# Mutating a minibinder against a cyanobacterial dioxygenase

The target is a putative dioxygenase of the extradiol dioxygenase family, from Cyanophyceae.

Target sequence: MYNVAIAKPVIDNNQNHAVESNSKTAKQIFHLSLSALNIEDTRNFYELNFACNVRRITKSGKGIHIDFFGHQLTFVEVTPEKHQQVCEQNEHGSPLVHFGAALPYYLWFNLKERLERNNVSFCIKPHLKFEGEQHEHYVMFVKDPSGNAIELKSFTHTNDWL

Starting binder: MEEDKRISPEEVEHNMKLLREALDEYAEKNGLNLDKLSGQEFVQVVLHVMDQLEKEGKVDSHGWFYR

Folding the sequences together gives this model.
């Protein structure tokens, strides 16, 4: 399993992106739509903290489509009354509703340090889960400005892609 | 049958030090402040430097846990 196509560095202020592993526009895109309380706060959070590019903002300004680690998220701005989020946790402290990415360890670790420096709100602090077992992985959960939960994990076994 | 392979804690620490040093060197050479990069730029720089260390033979693919 691989999570990120390795590309040449893009130190071009006008383009941040040089992914080469695709064939033309061949994307196998997972798509998720979520609600948000404020589109600009959401945009700023994702662009600051993750591999994220804004692809489109709707004419109303109430919808935003972003790339998130090569997959697509849509956020739709809603009123607090309609926002379904509550970062409710199960009995083990994990958010019931979440999304995220599995990353190579050294990327996961460097992102963890960056998130800590940015004072991002952790629902679940970085730690190792299932130590010694087949699905052993590092994990952390953060909240975006609307309270949506984001899981970032890194598996420790190269032959176990689950 | 293939087996899972994990690097030792000592090798992880060594590779982390190599990556940290290489990131700093890359940033200095290219006039970057890593703390001021966007998230996308930061991720791309980390991945690039990891790839360069591997290509230069300073870290093999087993040293990254996960390919």
């Amino acid at each position: 399993m691989y999570n990120v196509a390795i590309a040449k560095p893009v130190i071009d202020n006008n383009q941040n992106h040089a992914v080469e592993s695709n064939s033309k526009t061949a994307k196998q895109i997972f798509h998720l739509s979520l609600s948000a309380l404020n589109i600009e706060d959401t945009r700023n959070f994702y662009e600051l903290n993750f591999a994220c590019n804004v692809r489109r903002i709707t004419k109303s300004g109430k919808g935003i489509h972003i790339d998130f680690f090569g997959h697509q998220l849509t956020f739709v701005e809603v009123t607090p009354e309609k926002h379904q989020q509550v970062c409710e946790q199960n009995e083990h402290g994990s958010p019931l509703v979440h999304f995220g990415a599995a990353l190579p360890y050294y990327l996961w670790f460097n992102l963890k340090e960056r998130l800590e420096r940015n004072n991002v709100s952790f629902c679940i602090k970085p730690h190792l889960k299932f130590e010694g077992e087949q699905h052993e992985h590092y994990v952390m959960f953060v909240k975006d400005p609307s309270g949506n939960a984001i899981e970032l994990k890194s598996f420790t076994h190269t032959n176990d892609w689950l | 049958m293939e087996e899972d392979k994990r690097i030792s804690p000592e090798e992880v620490e060594h590779n982390m030090k190599l990556l940290r040093e290489a990131l700093d060197e890359y940033a200095e050479k290219n006039g970057l402040n890593l703390d001021k990069l966007s998230g996308q730029e930061f991720v791309q720089v980390v991945l690039h430097v990891m790839d360069q260390l591997e290509k230069e033979g300073k870290v093999d693919s087993h040293g990254w846990f996960y390919r």

All structures and effects on binding described here were computed, not measured.

## Candidate 1: D4P and F42L

Together, D4P and F42L were predicted to weaken binding. In the binder's N-terminal loop, D4 had touched target H157 and hydrogen-bonded to the backbone of N159. In helix 2, F42 had rested against target N110, L111 and R114. Proline restricts the backbone and leucine covers less surface than phenylalanine, so either could have hurt, but the variant could not be placed reliably.

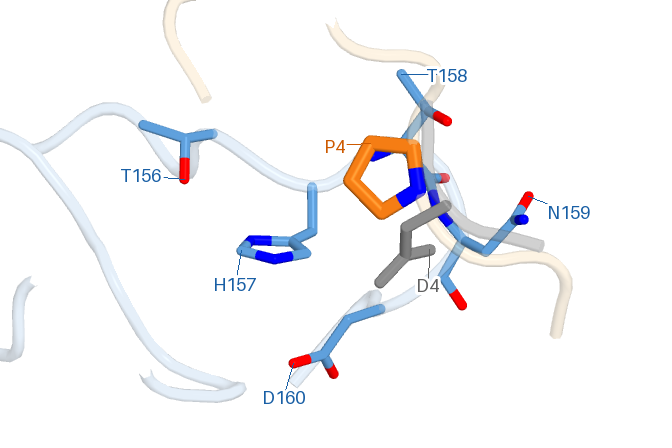
D4P laid onto the earlier pose near target H157 and N159, with the old side chain gray, the new one orange and target residues blue. Dashes in these pictures mark polar contacts in a single prediction; the text counts only contacts that most of the models share.

## Candidate 2: V43K and L47M

The V43K/L47M variant was modelled to bind less tightly than the starting design. In helix 2, V43 had sat against target A51, L107 and L111, and L47 against L107. No dependable pose emerged. Putting a charged lysine into that nonpolar patch is a plausible cause, although methionine was not tested separately.

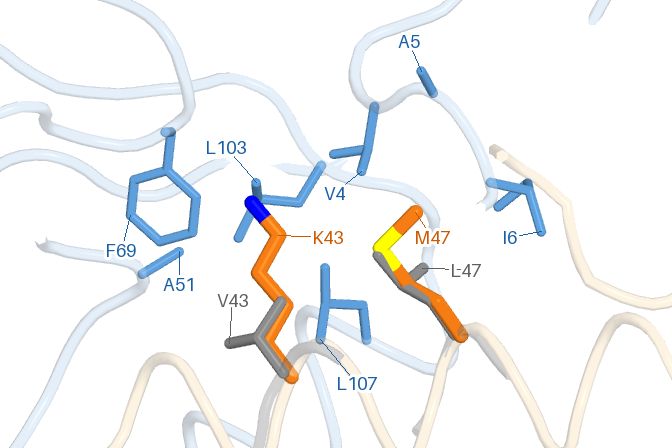
V43K and L47M laid onto the earlier pose near target A51, L103 and L107.

## Candidate 3: L47E

L47E gave a predicted improvement in binding and was carried forward. This helix 2 position traded its contact with target L107 for packing and a hydrogen bond with Y106, whose hydroxyl suits a carboxylate partner. The binder also moved, gaining a salt bridge from its R20 to target E113 and a backbone hydrogen bond from its W64 to Y106. The benefit may have come partly from this repositioning.

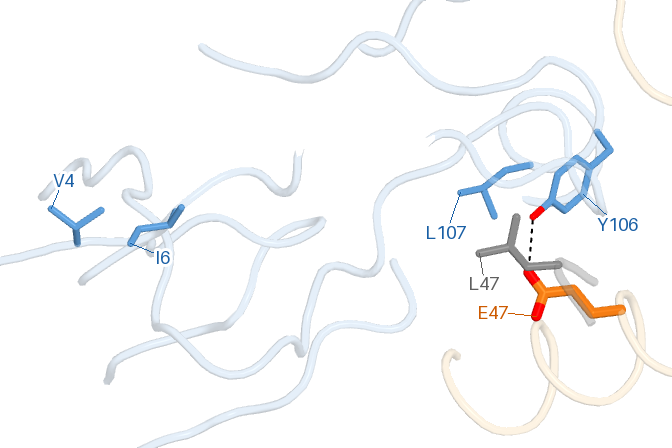
L47E beside target Y106 and L107.

## Candidate 4: E47L, H48Y and Y66F

With E47L, H48Y and Y66F, predicted affinity fell below that of the best design so far. In helix 2, L47 returned to target L107, giving up the bond to Y106, while Y48 reached K8 and P9 where histidine had made no lasting contact. In the C-terminal loop, Y66 had lain against target Y105, Y138 and T156 and hydrogen-bonded to Y138. F66, lacking the hydroxyl, only grazed T158. These losses may have outweighed the gains, but no single mutation can be blamed.

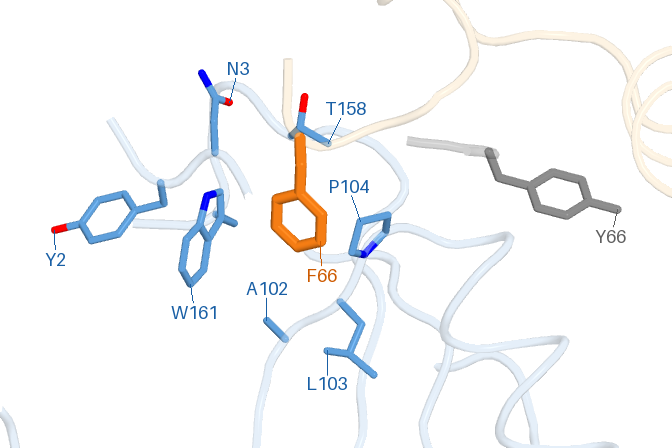
Y66F near target P104, T158 and W161, with the old binder laid onto the new pose.

## Candidate 5: Q40N

For Q40N, the expected binding was far weaker than that of the best design so far. Q40, early in helix 2, had only brushed target E47, A51 and N53, and the variant had no reliable pose. Asparagine has a shorter reach and favors helices less, which may matter here, but such light contacts do not explain so large a loss.

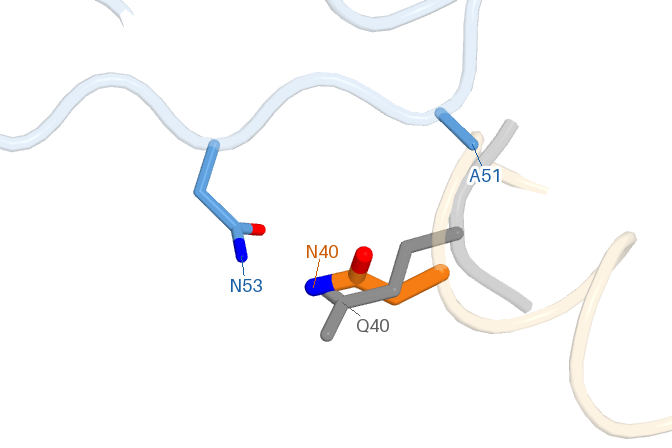
Q40N laid onto the earlier pose beside target A51 and N53.

## Candidate 6: D4N

In silico, D4N lowered affinity. Neither aspartate nor its neutral counterpart held a steady target contact from this loop position. The binder shifted and its W64 lost the backbone hydrogen bond to target Y106, but the local contacts offer no explanation.

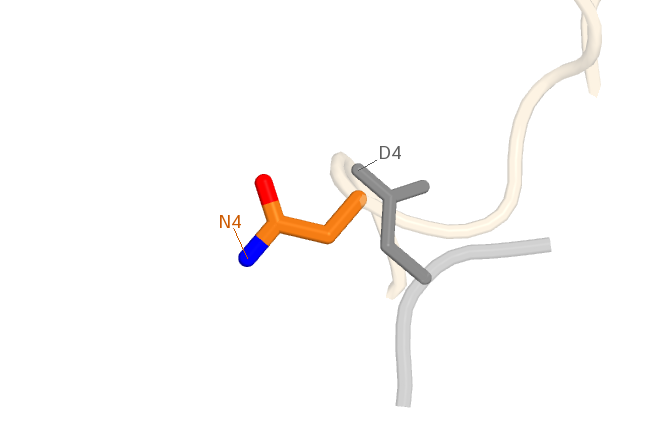
D4N with the old binder laid onto the new pose and no target residue close enough to draw.

## Candidate 7: D4N, K36Q and V46I

Combined, D4N, K36Q and V46I were predicted to strengthen binding, and all were kept. N4 now touched target Q134 and hydrogen-bonded to N159. Position 36, in the loop between the helices, had no steady contact before or after. In helix 2, the larger I46 added target Y106 to valine's contact with N110. Binder K5 and I7 also formed backbone hydrogen bonds with target T158 and T156.

Since D4N alone had scored worse, the gain apparently required at least one of its companions. The extra nonpolar surface of isoleucine is a reasonable but unproven explanation.

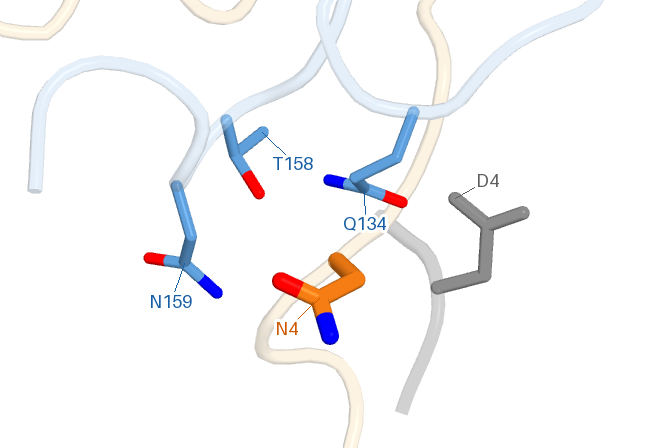
D4N near target Q134, T158 and N159, with the old binder laid onto the new pose.

## Candidate 8: L23Q

The L23Q variant was modelled to bind more tightly and became the best design so far. In helix 1, leucine had scarcely reached target N110, whereas glutamine hydrogen-bonded to it. Pairing one amide with another probably suited this polar spot better. As the binder resettled, its I7 and N15 engaged target Y105 and its V12 met F109, though some contacts elsewhere were lost.

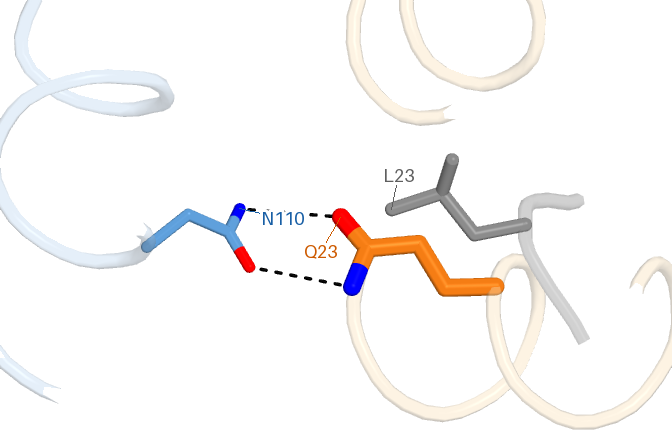
L23Q beside target N110.

## Candidate 9: S38Y, F42W and E47K

The predicted result of S38Y, F42W and E47K was a large loss of binding. Just before helix 2, Y38 pressed against target E47 and L48, which serine had only skimmed. Within the helix, W42 added target A51 and L111 to the contacts with N110 and R114, and K47 stayed against Y106 without the hydrogen bond. Binder K5 lost its backbone bonds to target T158. The bulkier rings may have displaced the binder, but their effect cannot be separated from the charge reversal.

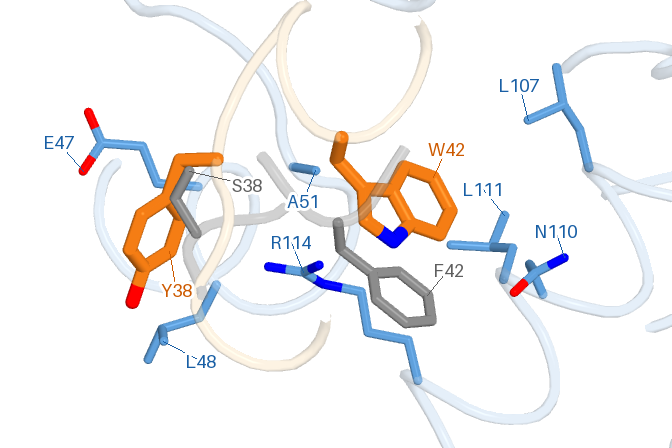
F42W and S38Y among target E47, L48, A51, N110, L111 and R114.

## Candidate 10: S38T and E47D

S38T with E47D neither raised nor lowered the computed affinity appreciably, and neither was kept. Threonine, like serine, sat lightly against target E47, L48 and R114. At binder position 47, the shorter aspartate lost the hydrogen bond to target Y106 and only grazed Y106 and L107. That bond therefore seemed dispensable here, though new contacts from the binder's C-terminal loop may have compensated.

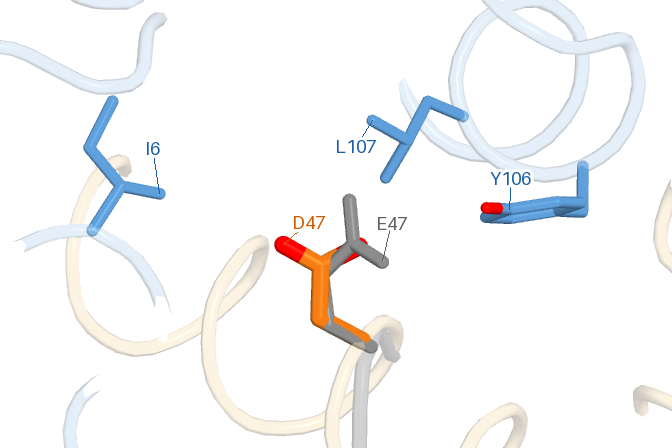
E47D near target Y106 and L107, with the old binder laid onto the new pose.

## Candidate 11: R6K

For R6K, expected binding was on par with the best design so far, which stayed unchanged. In the N-terminal loop, lysine preserved arginine's salt bridge to target E136 and its contact with H157. A long, positively charged side chain of either kind appeared sufficient.

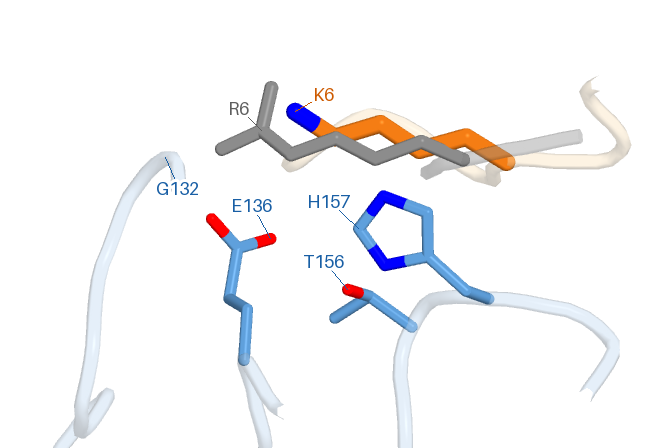
R6K near target E136 and H157.

## Candidate 12: L19K

In silico, affinity declined with L19K. From helix 1, leucine had packed against the ring of target Y106, while lysine made only glancing contact with Y106 and N110. Binder D60 also lost its backbone hydrogen bond to target Y105. A flexible, charged side chain was probably a poor substitute for leucine's compact nonpolar surface.

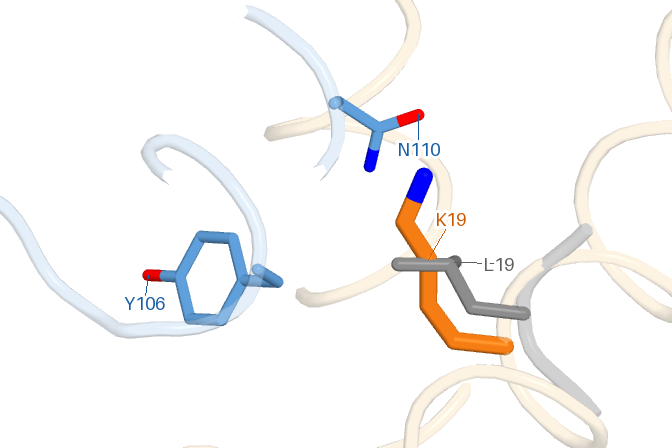
L19K beside target Y106 and N110.

## Candidate 13: K5R and E47L

K5R with E47L was predicted to strengthen binding, and both were carried forward. In the N-terminal loop, K5 had formed backbone hydrogen bonds with target T158, whereas R5 only brushed T156, H157 and T158. Binder L47 again exchanged the bond to target Y106 for nonpolar contact with L107.

These contacts do not clearly explain the gain, and neither mutation was tested alone here. Glutamate had beaten leucine in the starting design, so the preference at position 47 may depend on the surrounding residues.

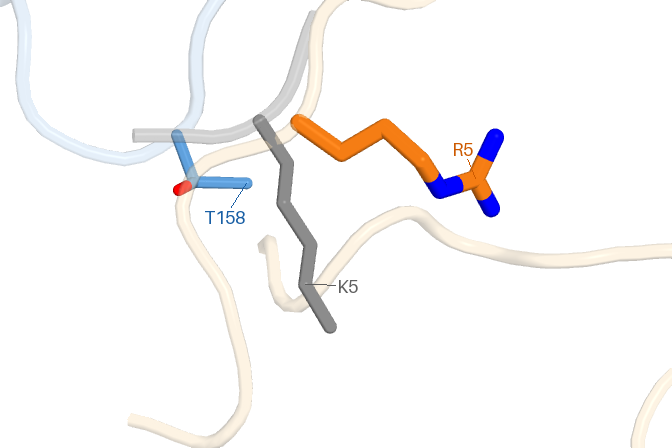
K5R beside target T158.

## Candidate 14: M50Q

The M50Q variant was modelled to bind about as tightly as the best design so far and was not kept. Glutamine, similar in length to methionine, maintained this helix 2 contact with target Y106, suggesting that reach mattered more than polarity. Binder D60 lost its bond to target Y105 without evident cost.

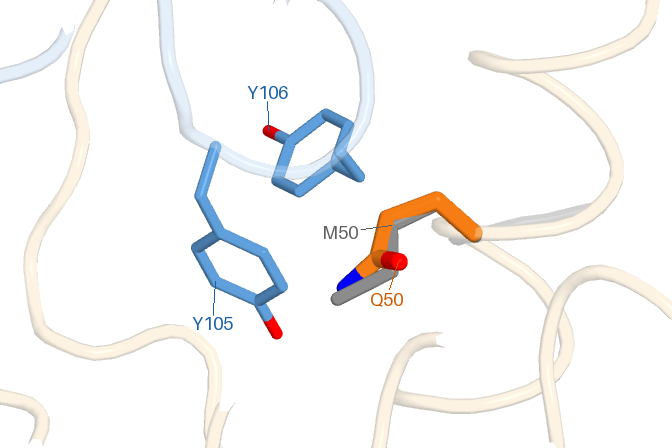
M50Q near target Y105 and Y106, with the old binder laid onto the new pose.

## Candidate 15: N4D

N4D gave an equivalent binder by prediction, so asparagine stayed. N4 had hydrogen-bonded to target T158 and the backbone of T158 and N159. Aspartate retained those bonds and added one to H157, while binder R5 gained backbone bonds to T158. Either small polar residue seemed to suit this loop, and additional hydrogen bonds did not guarantee a gain.

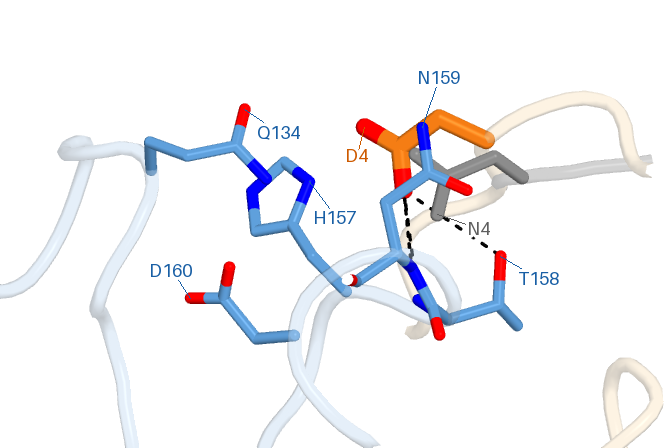
N4D near target H157, T158 and N159.

## Candidate 16: S38L

S38L lowered the computed affinity and was not kept. Serine had lightly touched target E47, L48 and R114, whereas leucine lay against E47 and A51 with the binder in a different pose. Given the variants containing threonine and tyrosine, the entrance to helix 2 may favor a small polar residue.

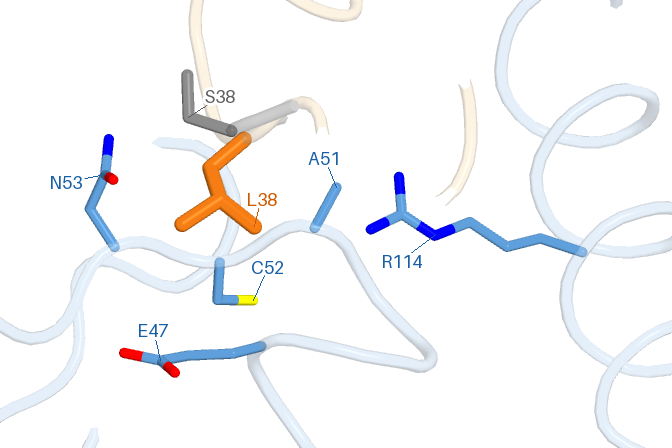
S38L near target E47, A51 and R114, with the old binder laid onto the new pose.

## The final design

The best design overall was candidate 13, with a confidently modelled interface and predicted binding far stronger than at the start. It carried D4N, K5R, L23Q, K36Q and V46I, with position 47 back at its original leucine.

Final binder: MEENRRISPEEVEHNMKLLREAQDEYAEKNGLNLDQLSGQEFVQVILHVMDQLEKEGKVDSHGWFYR

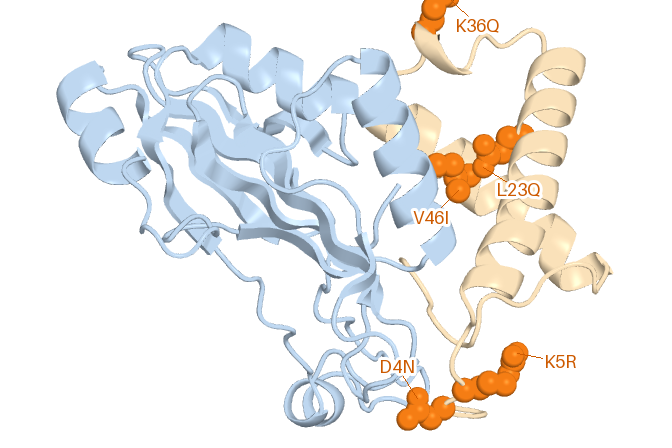
The final complex, with the target pale blue, the binder pale orange and side chains that differ from the start as orange spheres.

## What this target wants from a binder

The predictions favor mostly nonpolar coverage of target Y105, Y106, L107 and F109. In the final model, binder I7, V12, M16, L19, V43, I46, L47 and M50 supplied it, while W64 and Y66 lay against target L103 and P104. Many of these positions were never varied alone, so their roles are inferred from the structure.

Around that patch, the predictions favor matched polar partners: glutamine at binder position 23 for target N110, arginine or lysine at 6 for E136, and asparagine or aspartate at 4 for T158 and N159. Binder R20 and D35 formed salt bridges with target E113 and R117. Binder G39 and Q40 anchored helix 2 through backbone bonds to target E47, L48 and F50. Position 50 tolerated glutamine, and position 47 accepted leucine or an acidic residue depending on context.

The predictions argue most directly against shortening binder Q40 to asparagine, placing lysine at 19 and putting leucine at 38. Proline at 4, lysine at 43 or 47, tyrosine at 38, replacements for F42 and the H48Y/Y66F pair also warrant caution, although each appeared only alongside other mutations.